Student: A tryptophan sits on a strand at this site on the AB hydrolase-1 domain-containing protein of Selaginella moellendorffii. How does the minibinder meet it?

The target is: MDLDYVKVGDGRLVAFRELGCPREAASRSLLVLHGLGSSRIAAIPGVRQELLEEFGVRLVAIDRAGYGKSDPDPNQTLRSSAVDLEAIIDKLELGRRVWLLGYSGGAGYCWAAARYIPHKIHGIALWAPVGNYWWKVSKLFP

The starting binder is: MSEKKSEEIIKELSKESGVSEDIVRKIFENFLDYAKEEGLDIEEFAKEFEKLKKELKLPSAIIIVGSPNIYDLILIFLFLLIEIVKDN

In silico complex, binder last:
Amino acid sequence: MDLDYVKVGDGRLVAFRELGCPREAASRSLLVLHGLGSSRIAAIPGVRQELLEEFGVRLVAIDRAGYGKSDPDPNQTLRSSAVDLEAIIDKLELGRRVWLLGYSGGAGYCWAAARYIPHKIHGIALWAPVGNYWWKVSKLFP
Amino acid sequence: MSEKKSEEIIKELSKESGVSEDIVRKIFENFLDYAKEEGLDIEEFAKEFEKLKKELKLPSAIIIVGSPNIYDLILIFLFLLIEIVKDN
């Protein structure tokens, strides 16, 4: 599973990795927003290539802006995070709607998507989200 | 967890989700087997499963929210996959 890059609307590069079905074979897309420091697929316990293939899932894990191999976004907001996600969804052809899984600090992207691009989202699962009241503490992501 | 208890869980989840028992079994057993291989407490796995199942029907885009523990780290994907296959 190799690291790859997608360019978002302001020219920043977002690094990502894939597991499961390739675009042509997938019937569903899942976008994973991992916690600090990694887009590691191996941090998803019990999830193997064969499981995802069986259920037609294309799993894409990104490095958040400023983490791993992704370019920083010095003016990052909830809105800019949602714009990034929409660009990623469109350019990687993840489909009209995607599923999201947010781990810890990655939950911020999930809240951003729910607020600003809900039409692109099937549903969201969260593990140990940073600030369980993310929308109530939105000064971190204005 | 006994085989009989696992079957009860699978049948109940199948009924509640509308996903076939065969698919539910594949998903549930995948993550239960992972938990066993990791030496985790299977009674705790079952307890957290039931706790999370009660949260599945949140009235928003948020399907489920897990607490910061290893059981929820595993189970979040289990329930997410059930929702993914259900919505197909």
């Amino acid at each position: 599973m190799d690291l790859d890059y997608v360019k978002v609307g302001d020219g920043r590069l977002v690094a990502f990795r894939e597991l499961g079905c390739p675009r042509e074979a997938a019937s569903r897309s899942l976008l994973v927003l991992h916690g600090l420091g990694s887009s590691r697929i191996a941090a998803i316990p019990g999830v193997r290539q064969e499981l995802l293939e069986e259920f037609g899932v294309r799993l894409v894990a990104i490095d958040r802006a400023g983490y791993g191999k992704s370019d920083p976004d010095p003016n990052q907001t909830l809105r800019s995070s949602a714009v990034d996600l929409e660009a990623i969804i469109d350019k990687l052809e993840l489909g009209r709607r995607v599923w999201l899984l947010g781990y810890s600090g990655g939950a911020g992207y999930c809240w951003a998507a729910a607020r600003y691009i809900p039409h692109k989202i099937h549903g969201i699962a969260l593990w140990a989200p940073v600030g369980n009241y993310w929308w109530k503490v939105s000064k971190l992501f204005p | 967890m006994s085989e009989k208890k696992s079957e009860e869980i699978i049948k109940e989840l199948s009924k509640e989700s509308g996903v076939s028992e065969d698919i539910v079994r594949k998903i549930f057993e995948n993550f239960l087997d992972y938990a066993k291989e990791e030496g985790l407490d299977i009674e705790e796995f079952a307890k957290e499963f039931e706790k999370l199942k009660k949260e599945l029907k949140l009235p928003s885009a948020i399907i489920i929210v897990g607490s910061p523990n290893i059981y929820d780290l595993i189970l979040i994907f289990l329930f997410l996959l059930i929702e993914i296959v259900k919505d197909n």

Tutor: All structures and outcomes here are computed, not measured. The binder's strand pairs with the target strand leading to that residue, Trp127. Its fourth helix covers a hydrophobic patch around target Leu30, Trp99 and Leu101, while its second runs past target Gly46 and Phe55.

Student: Is the binder mutation p.Ile84Leu predicted to make it stick better?

Tutor: No, predicted binding stays roughly where it was, so the mutation is not kept. In the fourth helix, leucine retains isoleucine's contacts with target Arg28 and Trp99, adding Val57 and a backbone hydrogen bond to Arg28. Either hydrophobic shape seems to fit.

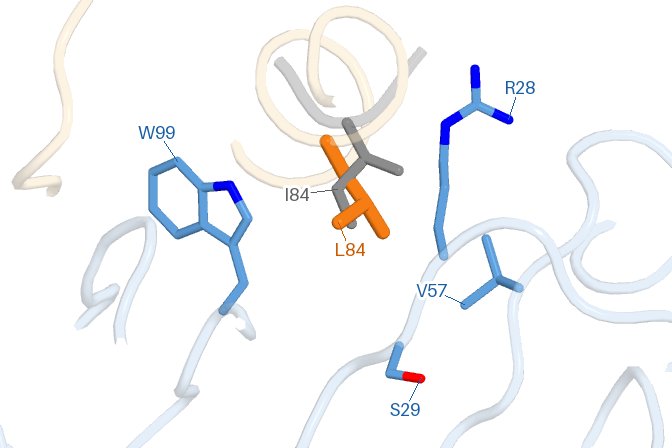
Binder p.Ile84Leu beside target Arg28, Val57 and Trp99, with the old side chain gray, the new one orange and target residues blue. The close-ups each come from a single predicted structure, whose polar contacts are dashed; the text goes by what most predictions agree on, which may be fewer bonds.

Student: What does p.Ile76Tyr do to computed affinity?

Tutor: It is predicted to reduce it, and is dropped. Isoleucine rests against target Trp127. Tyrosine also reaches Ala125 and hydrogen-bonds to the Leu126 backbone, but binder Ile63 loses its backbone bond to target Ile124. The larger ring may disturb strand pairing.

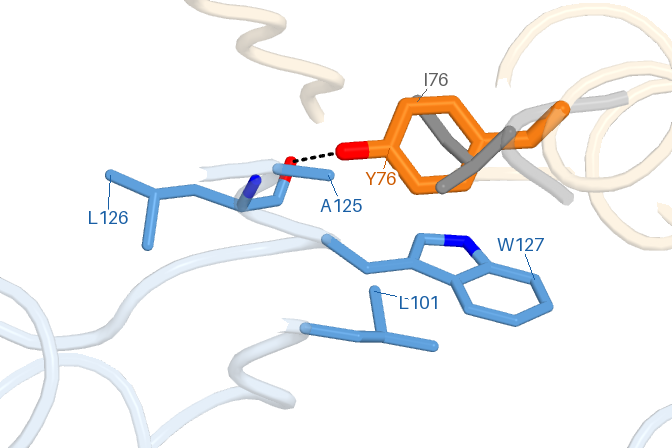
Binder p.Ile76Tyr near target Ala125, Leu126 and Trp127.

Student: Would p.Phe31Gly, p.Tyr34Lys and p.Leu80Phe together be expected to raise or lower binding?

Tutor: They are predicted to lower it greatly, with no reliable placement of the binder. The original aromatics cover the target's Pro45 to Val47 loop, while Leu80 nestles among target Leu30, Trp99, Leu101 and Ala125. Uncovering the loop or crowding that pocket could each be responsible.

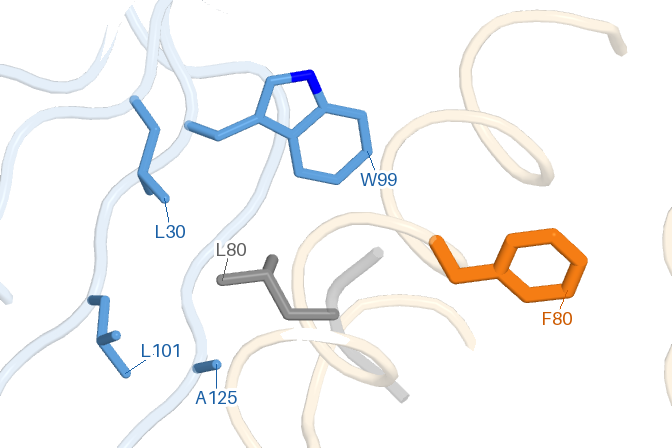
Binder p.Leu80Phe, overlaid on the earlier pose, among target Leu30, Trp99, Leu101 and Ala125.

Student: Where does a variant with p.Val65Glu, p.Phe77Trp and p.Ile84Pro stand?

Tutor: Far behind the running best in predicted binding, and its position is uncertain. Val65 had touched target Leu126 and Pro129, and Phe77 a hydrophobic hollow including target Leu30, Ile44 and Val47. Charge and bulk may suit these poorly, and proline could break the helix beside target Trp99.

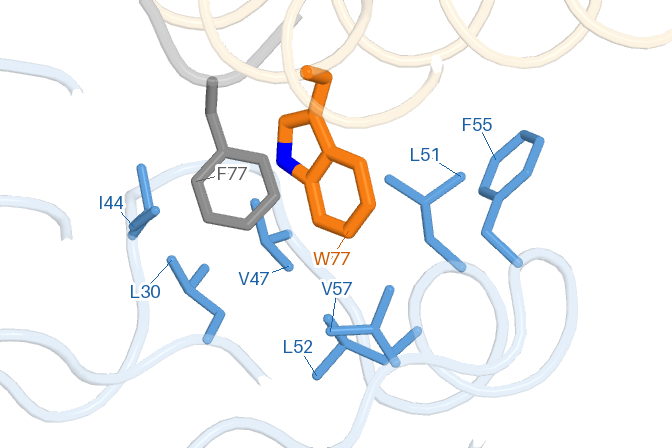
Binder p.Phe77Trp near target Leu30, Ile44 and Val47.

Student: True or false: p.Asn69Trp, p.Asp72Asn and p.Ile84Gln are predicted to favor binding.

Tutor: False; the prediction strongly disfavors it and settles on no clear arrangement. Binder Asn69 had a backbone-mediated hydrogen bond with target Trp127, which Asp72 only grazed. Bulk in that loop, or polar glutamine against target Trp99, might be the trouble.

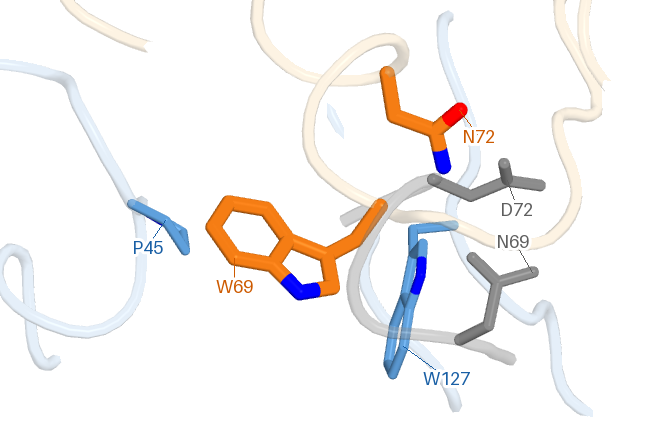
Binder p.Asn69Trp and p.Asp72Asn, overlaid on the earlier pose, near target Pro45 and Trp127.

Student: Do p.Ile62Leu, p.Leu80Phe and p.Val85Tyr improve the modelled grip?

Tutor: No, predicted binding is much worse, without a dependable pose. Binder Ile62 had leaned on target Ile124, and Val85 on target Phe55. Leucine favors strands less than isoleucine, and both new rings need room. Phenylalanine at 80 recurs, but this step does not isolate it either.

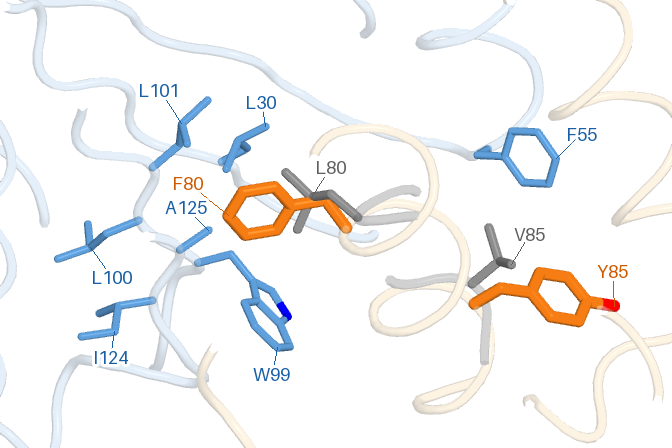
Binder p.Leu80Phe and p.Val85Tyr near target Leu30, Phe55 and Trp99.

Student: What does p.Pro68Ser do to computed affinity?

Tutor: It raises predicted affinity, and this becomes the running best. In the loop after the binder's strand, proline touched target Ala128; serine lies against Trp127 instead. Binder residues 84 and 85 also gain backbone hydrogen bonds to target Arg28. A more flexible loop may let the binder settle better.

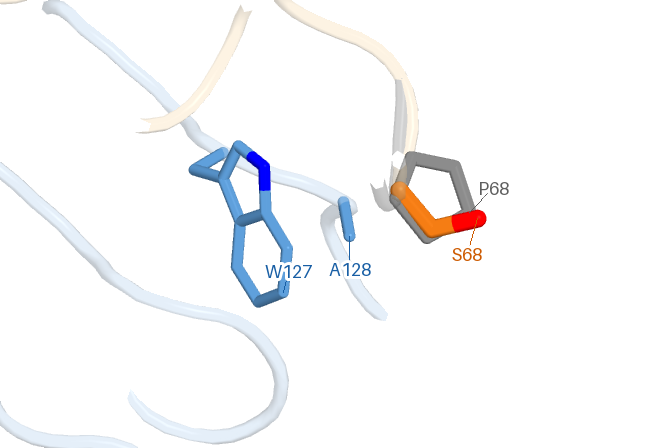
Binder p.Pro68Ser beside target Trp127 and Ala128.

Student: Would p.Lys26Asn, p.Ser60Val and p.Leu81Val be expected to raise or lower binding?

Tutor: Lower it sharply, by prediction, leaving the docking unresolved. Binder Lys26 had formed a salt bridge with target Glu54, which neutral asparagine cannot do. Leu81 had reached target Leu51 and Phe55, perhaps too far for valine. Ser60 had no lasting target contact.

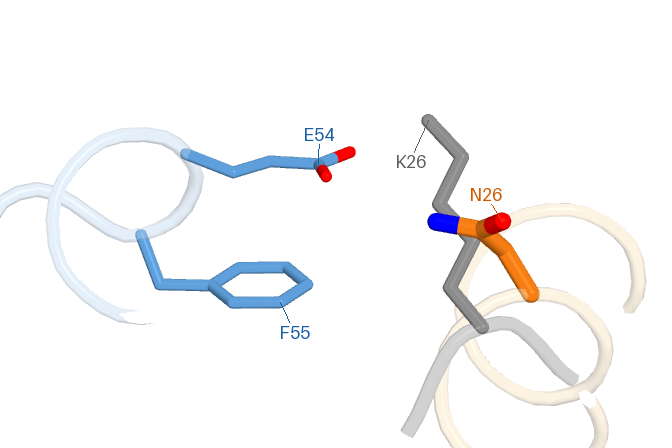
Binder p.Lys26Asn, overlaid on the earlier pose, near target Glu54 and Phe55.

Student: Where do p.Val65Ile, p.Leu73Lys and p.Ile84Leu leave the design?

Tutor: Ahead in predicted binding, so all three carry forward. Valine only brushed the target, whereas Ile65 forms backbone bonds with target Leu126 and Ala128. Lys73 keeps leucine's contacts with target Pro45, Tyr103 and Trp127, plausibly through its long hydrocarbon stem. Leu84 again adds target Val57. That mutation was neutral alone earlier, so the others may matter more, though none is isolated here.

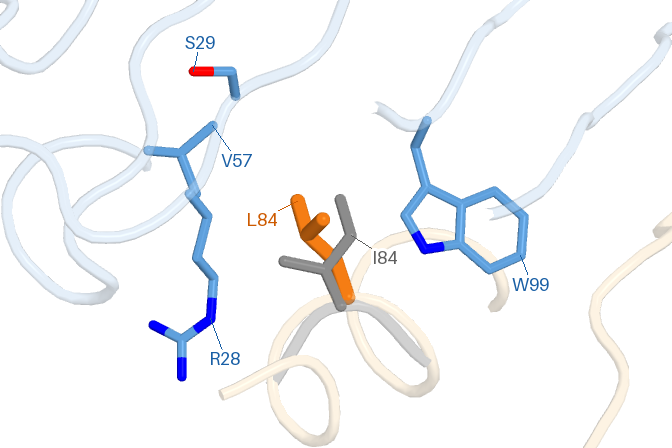
Binder p.Ile84Leu beside target Arg28, Val57 and Trp99.

Student: True or false: p.Phe49Val is expected to favor binding.

Tutor: False; predicted binding is about the same, and the running best stands. Neither side chain at this position in the binder's third helix makes steady contact with the target, which probably explains it.

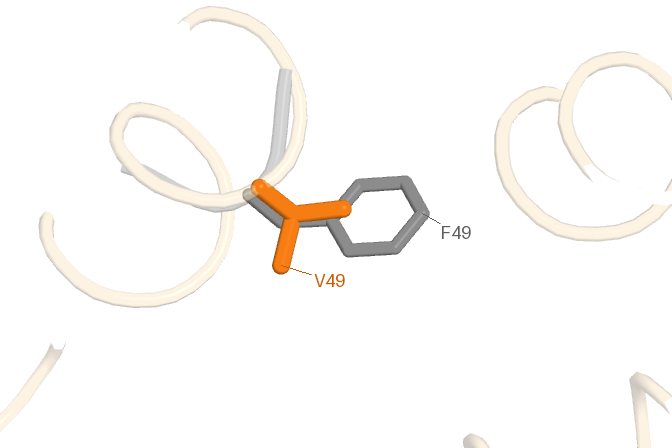
Binder p.Phe49Val, with no target residue close enough to draw.

Student: Are p.Ile62Arg, p.Ser67Val and p.Val85Asp expected to make the binder stick better?

Tutor: No, it is predicted to bind far worse, with no trustworthy placement. Charges replace the hydrophobic side chains that met target Ile124 and Phe55, which could be costly. Valine might also reshape the loop where binder Ser67 hydrogen-bonded with target Trp127.

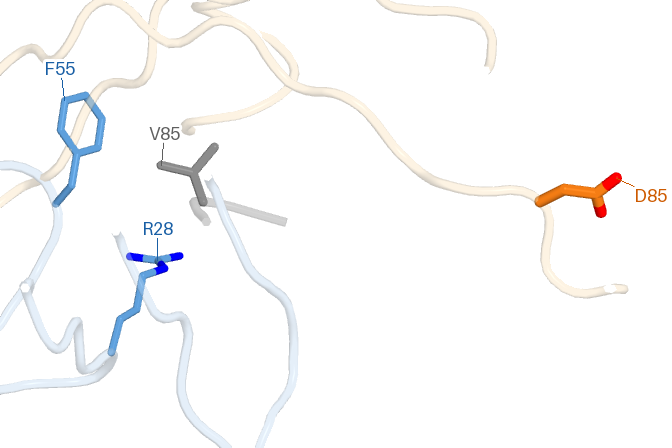
Binder p.Val85Asp, overlaid on the earlier pose, near target Arg28 and Phe55.

Student: What do p.Gly66Thr, p.Glu83Leu and p.Val85Glu do to modelled affinity?

Tutor: They greatly reduce it in the prediction, and the binder shifts. Thr66, like glycine, only skims target Ala128, and Leu83 still meets target Trp99. Glu85 stays against target Phe55 but loses the backbone bond to Arg28, while the binder's strand loses contacts with target Trp99 and Leu126. Perhaps the strand's end needs glycine's flexibility, or Phe55 a nonpolar partner.

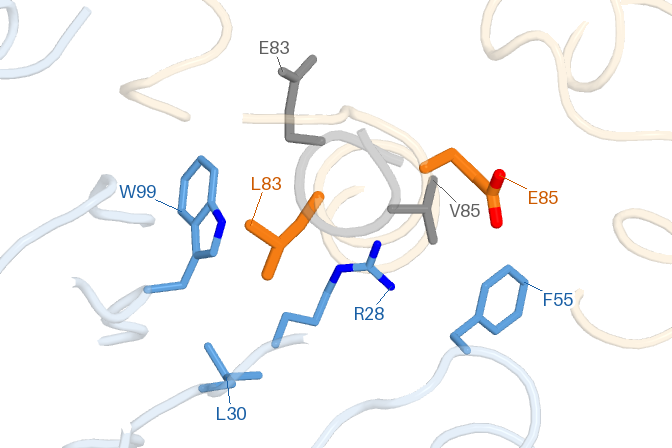
Binder p.Val85Glu and p.Glu83Leu near target Arg28, Phe55 and Trp99.

Student: Would p.Lys73Glu, p.Phe77Arg and p.Asn88Leu be expected to raise or lower binding?

Tutor: They are predicted to lower it. Glu73 keeps target Trp127 but loses Pro45 and Tyr103. Arg77 hydrogen-bonds to the target's Pro45 backbone, yet gives up most of phenylalanine's hollow, including Leu30 and Val47. Leu88 trades a hydrogen bond to target Arg28 for contact with it and Phe55. The lost hydrophobic cover probably outweighs the gains.

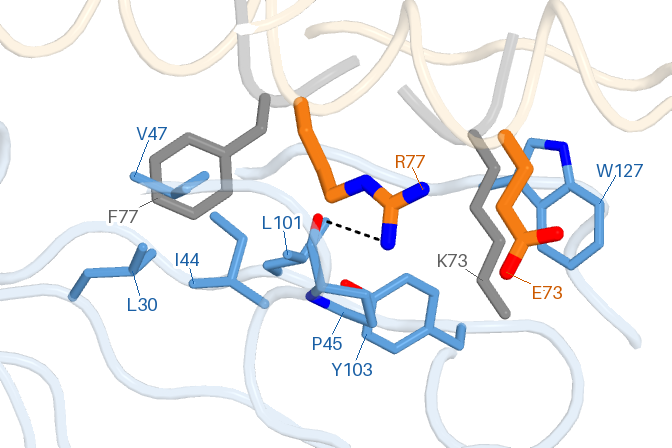
Binder p.Phe77Arg and p.Lys73Glu near target Leu30, Pro45, Tyr103 and Trp127.

Student: Where does a variant with p.Ile63Thr, p.Ile74Thr and p.Leu80Glu stand?

Tutor: Far behind, as modelled, and no convincing complex emerges. Binder Ile63 had paired with the target strand while touching Trp99 and Ala125; Ile74 hardly reached target Pro45. Threonine offers less hydrophobic surface, and glutamate at 80 would bury a charge by target Leu30 and Leu101, a plausible cause.

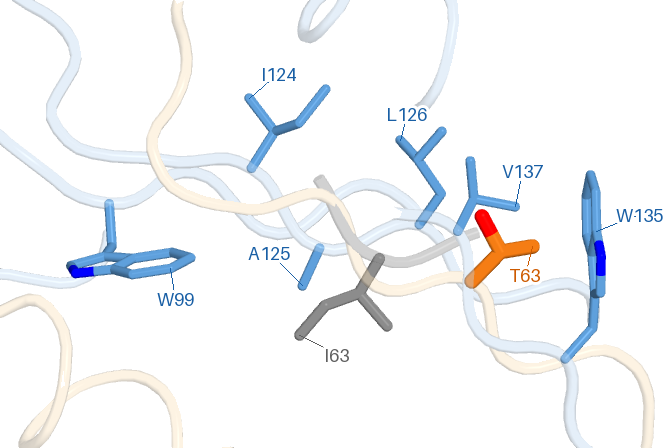
Binder p.Ile63Thr near target Trp99, Ile124, Ala125 and Leu126.

Student: True or false: p.Phe31Asn, p.Phe77Met and p.Asp87Ala are expected to favor binding.

Tutor: True, by prediction, and all three join the running best. Asn31 replaces phenylalanine's contacts with target Gly46, Val47 and Leu51 by a hydrogen bond to the Gly46 backbone. Met77 reaches less of the hollow but still covers target Leu30 and Val47. Ala87 loses aspartate's hydrogen bond to target His122 and gains a backbone one to Arg28. Binder Asn30 and Asp33 now engage target Arg48, so the smaller side chains may let the second helix reseat. The credit cannot be divided.

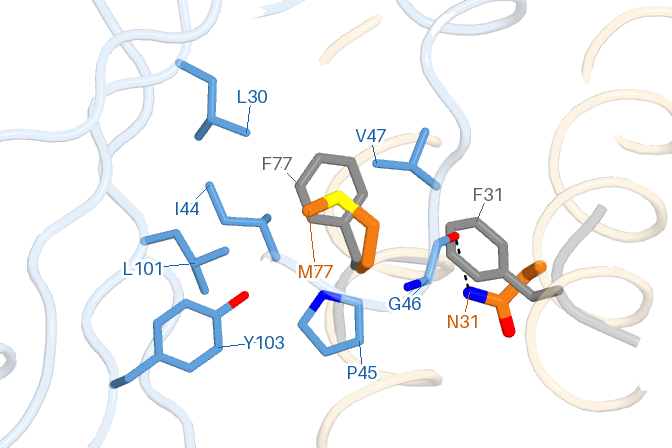
Binder p.Phe77Met and p.Phe31Asn near target Leu30, Gly46 and Val47.

Student: Do p.Ile27Arg, p.Glu37Asp and p.Leu80Ile improve the modelled grip?

Tutor: No, predicted binding falls a long way, and the pose becomes doubtful. Arginine puts charge where Ile27 met target Phe55. Aspartate may be too short for Glu37's salt bridge with target Arg48, and isoleucine branches differently in Leu80's pocket. Any could contribute.

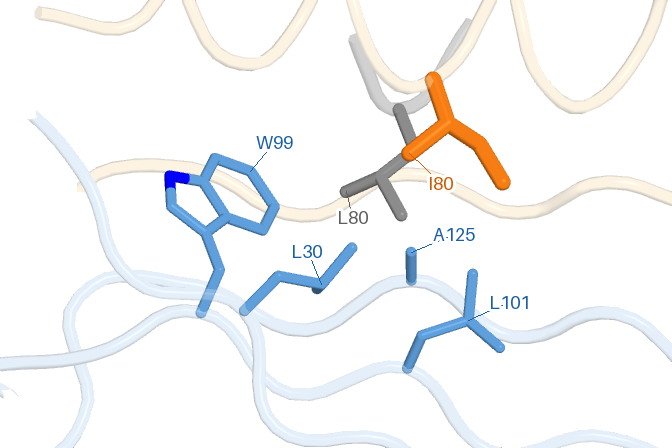
Binder p.Leu80Ile among target Leu30, Trp99, Leu101 and Ala125.

Student: Which design comes out best overall?

Tutor: The one combining p.Phe31Asn, p.Val65Ile, p.Pro68Ser, p.Leu73Lys, p.Phe77Met, p.Ile84Leu and p.Asp87Ala. It is predicted to bind far better than the start, with a confidently modelled interface.

Its sequence is: MSEKKSEEIIKELSKESGVSEDIVRKIFENNLDYAKEEGLDIEEFAKEFEKLKKELKLPSAIIIIGSSNIYDKILIMLFLLIELVKAN

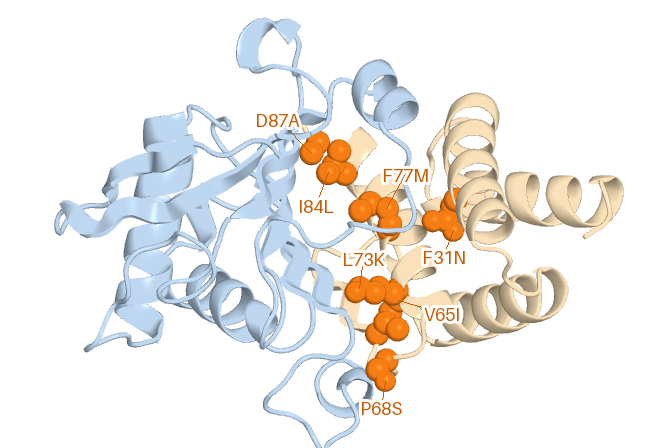
The whole final complex, with the target pale blue, the binder pale orange and side chains that differ from the start as orange spheres.

Student: So what does this target want from a binder?

Tutor: The predictions favor a strand, isoleucines at binder positions 62 to 65, whose backbone pairs along target Ile124 to Ala128. Beside target Trp127 they favor serine over proline at 68, isoleucine over tyrosine at 76, and a long aliphatic stem at 73.

The hydrophobic patch suits methionine at binder position 77, leucine at 80, and leucine or isoleucine at 84. Target Phe55 is met by nonpolar binder residues 23, 27 and 85. Around the rim, the favored design sets Lys26 against target Glu54, Asp33 and Glu37 against target Arg48, and Asn31 against the target's Gly46 backbone.

The predictions argue against crowding the strand pairing, adding charge at 27, 62, 77, 80 or 85, and replacing Leu80. Apart from position 76, those warnings rest on combined mutations, so each is an inference.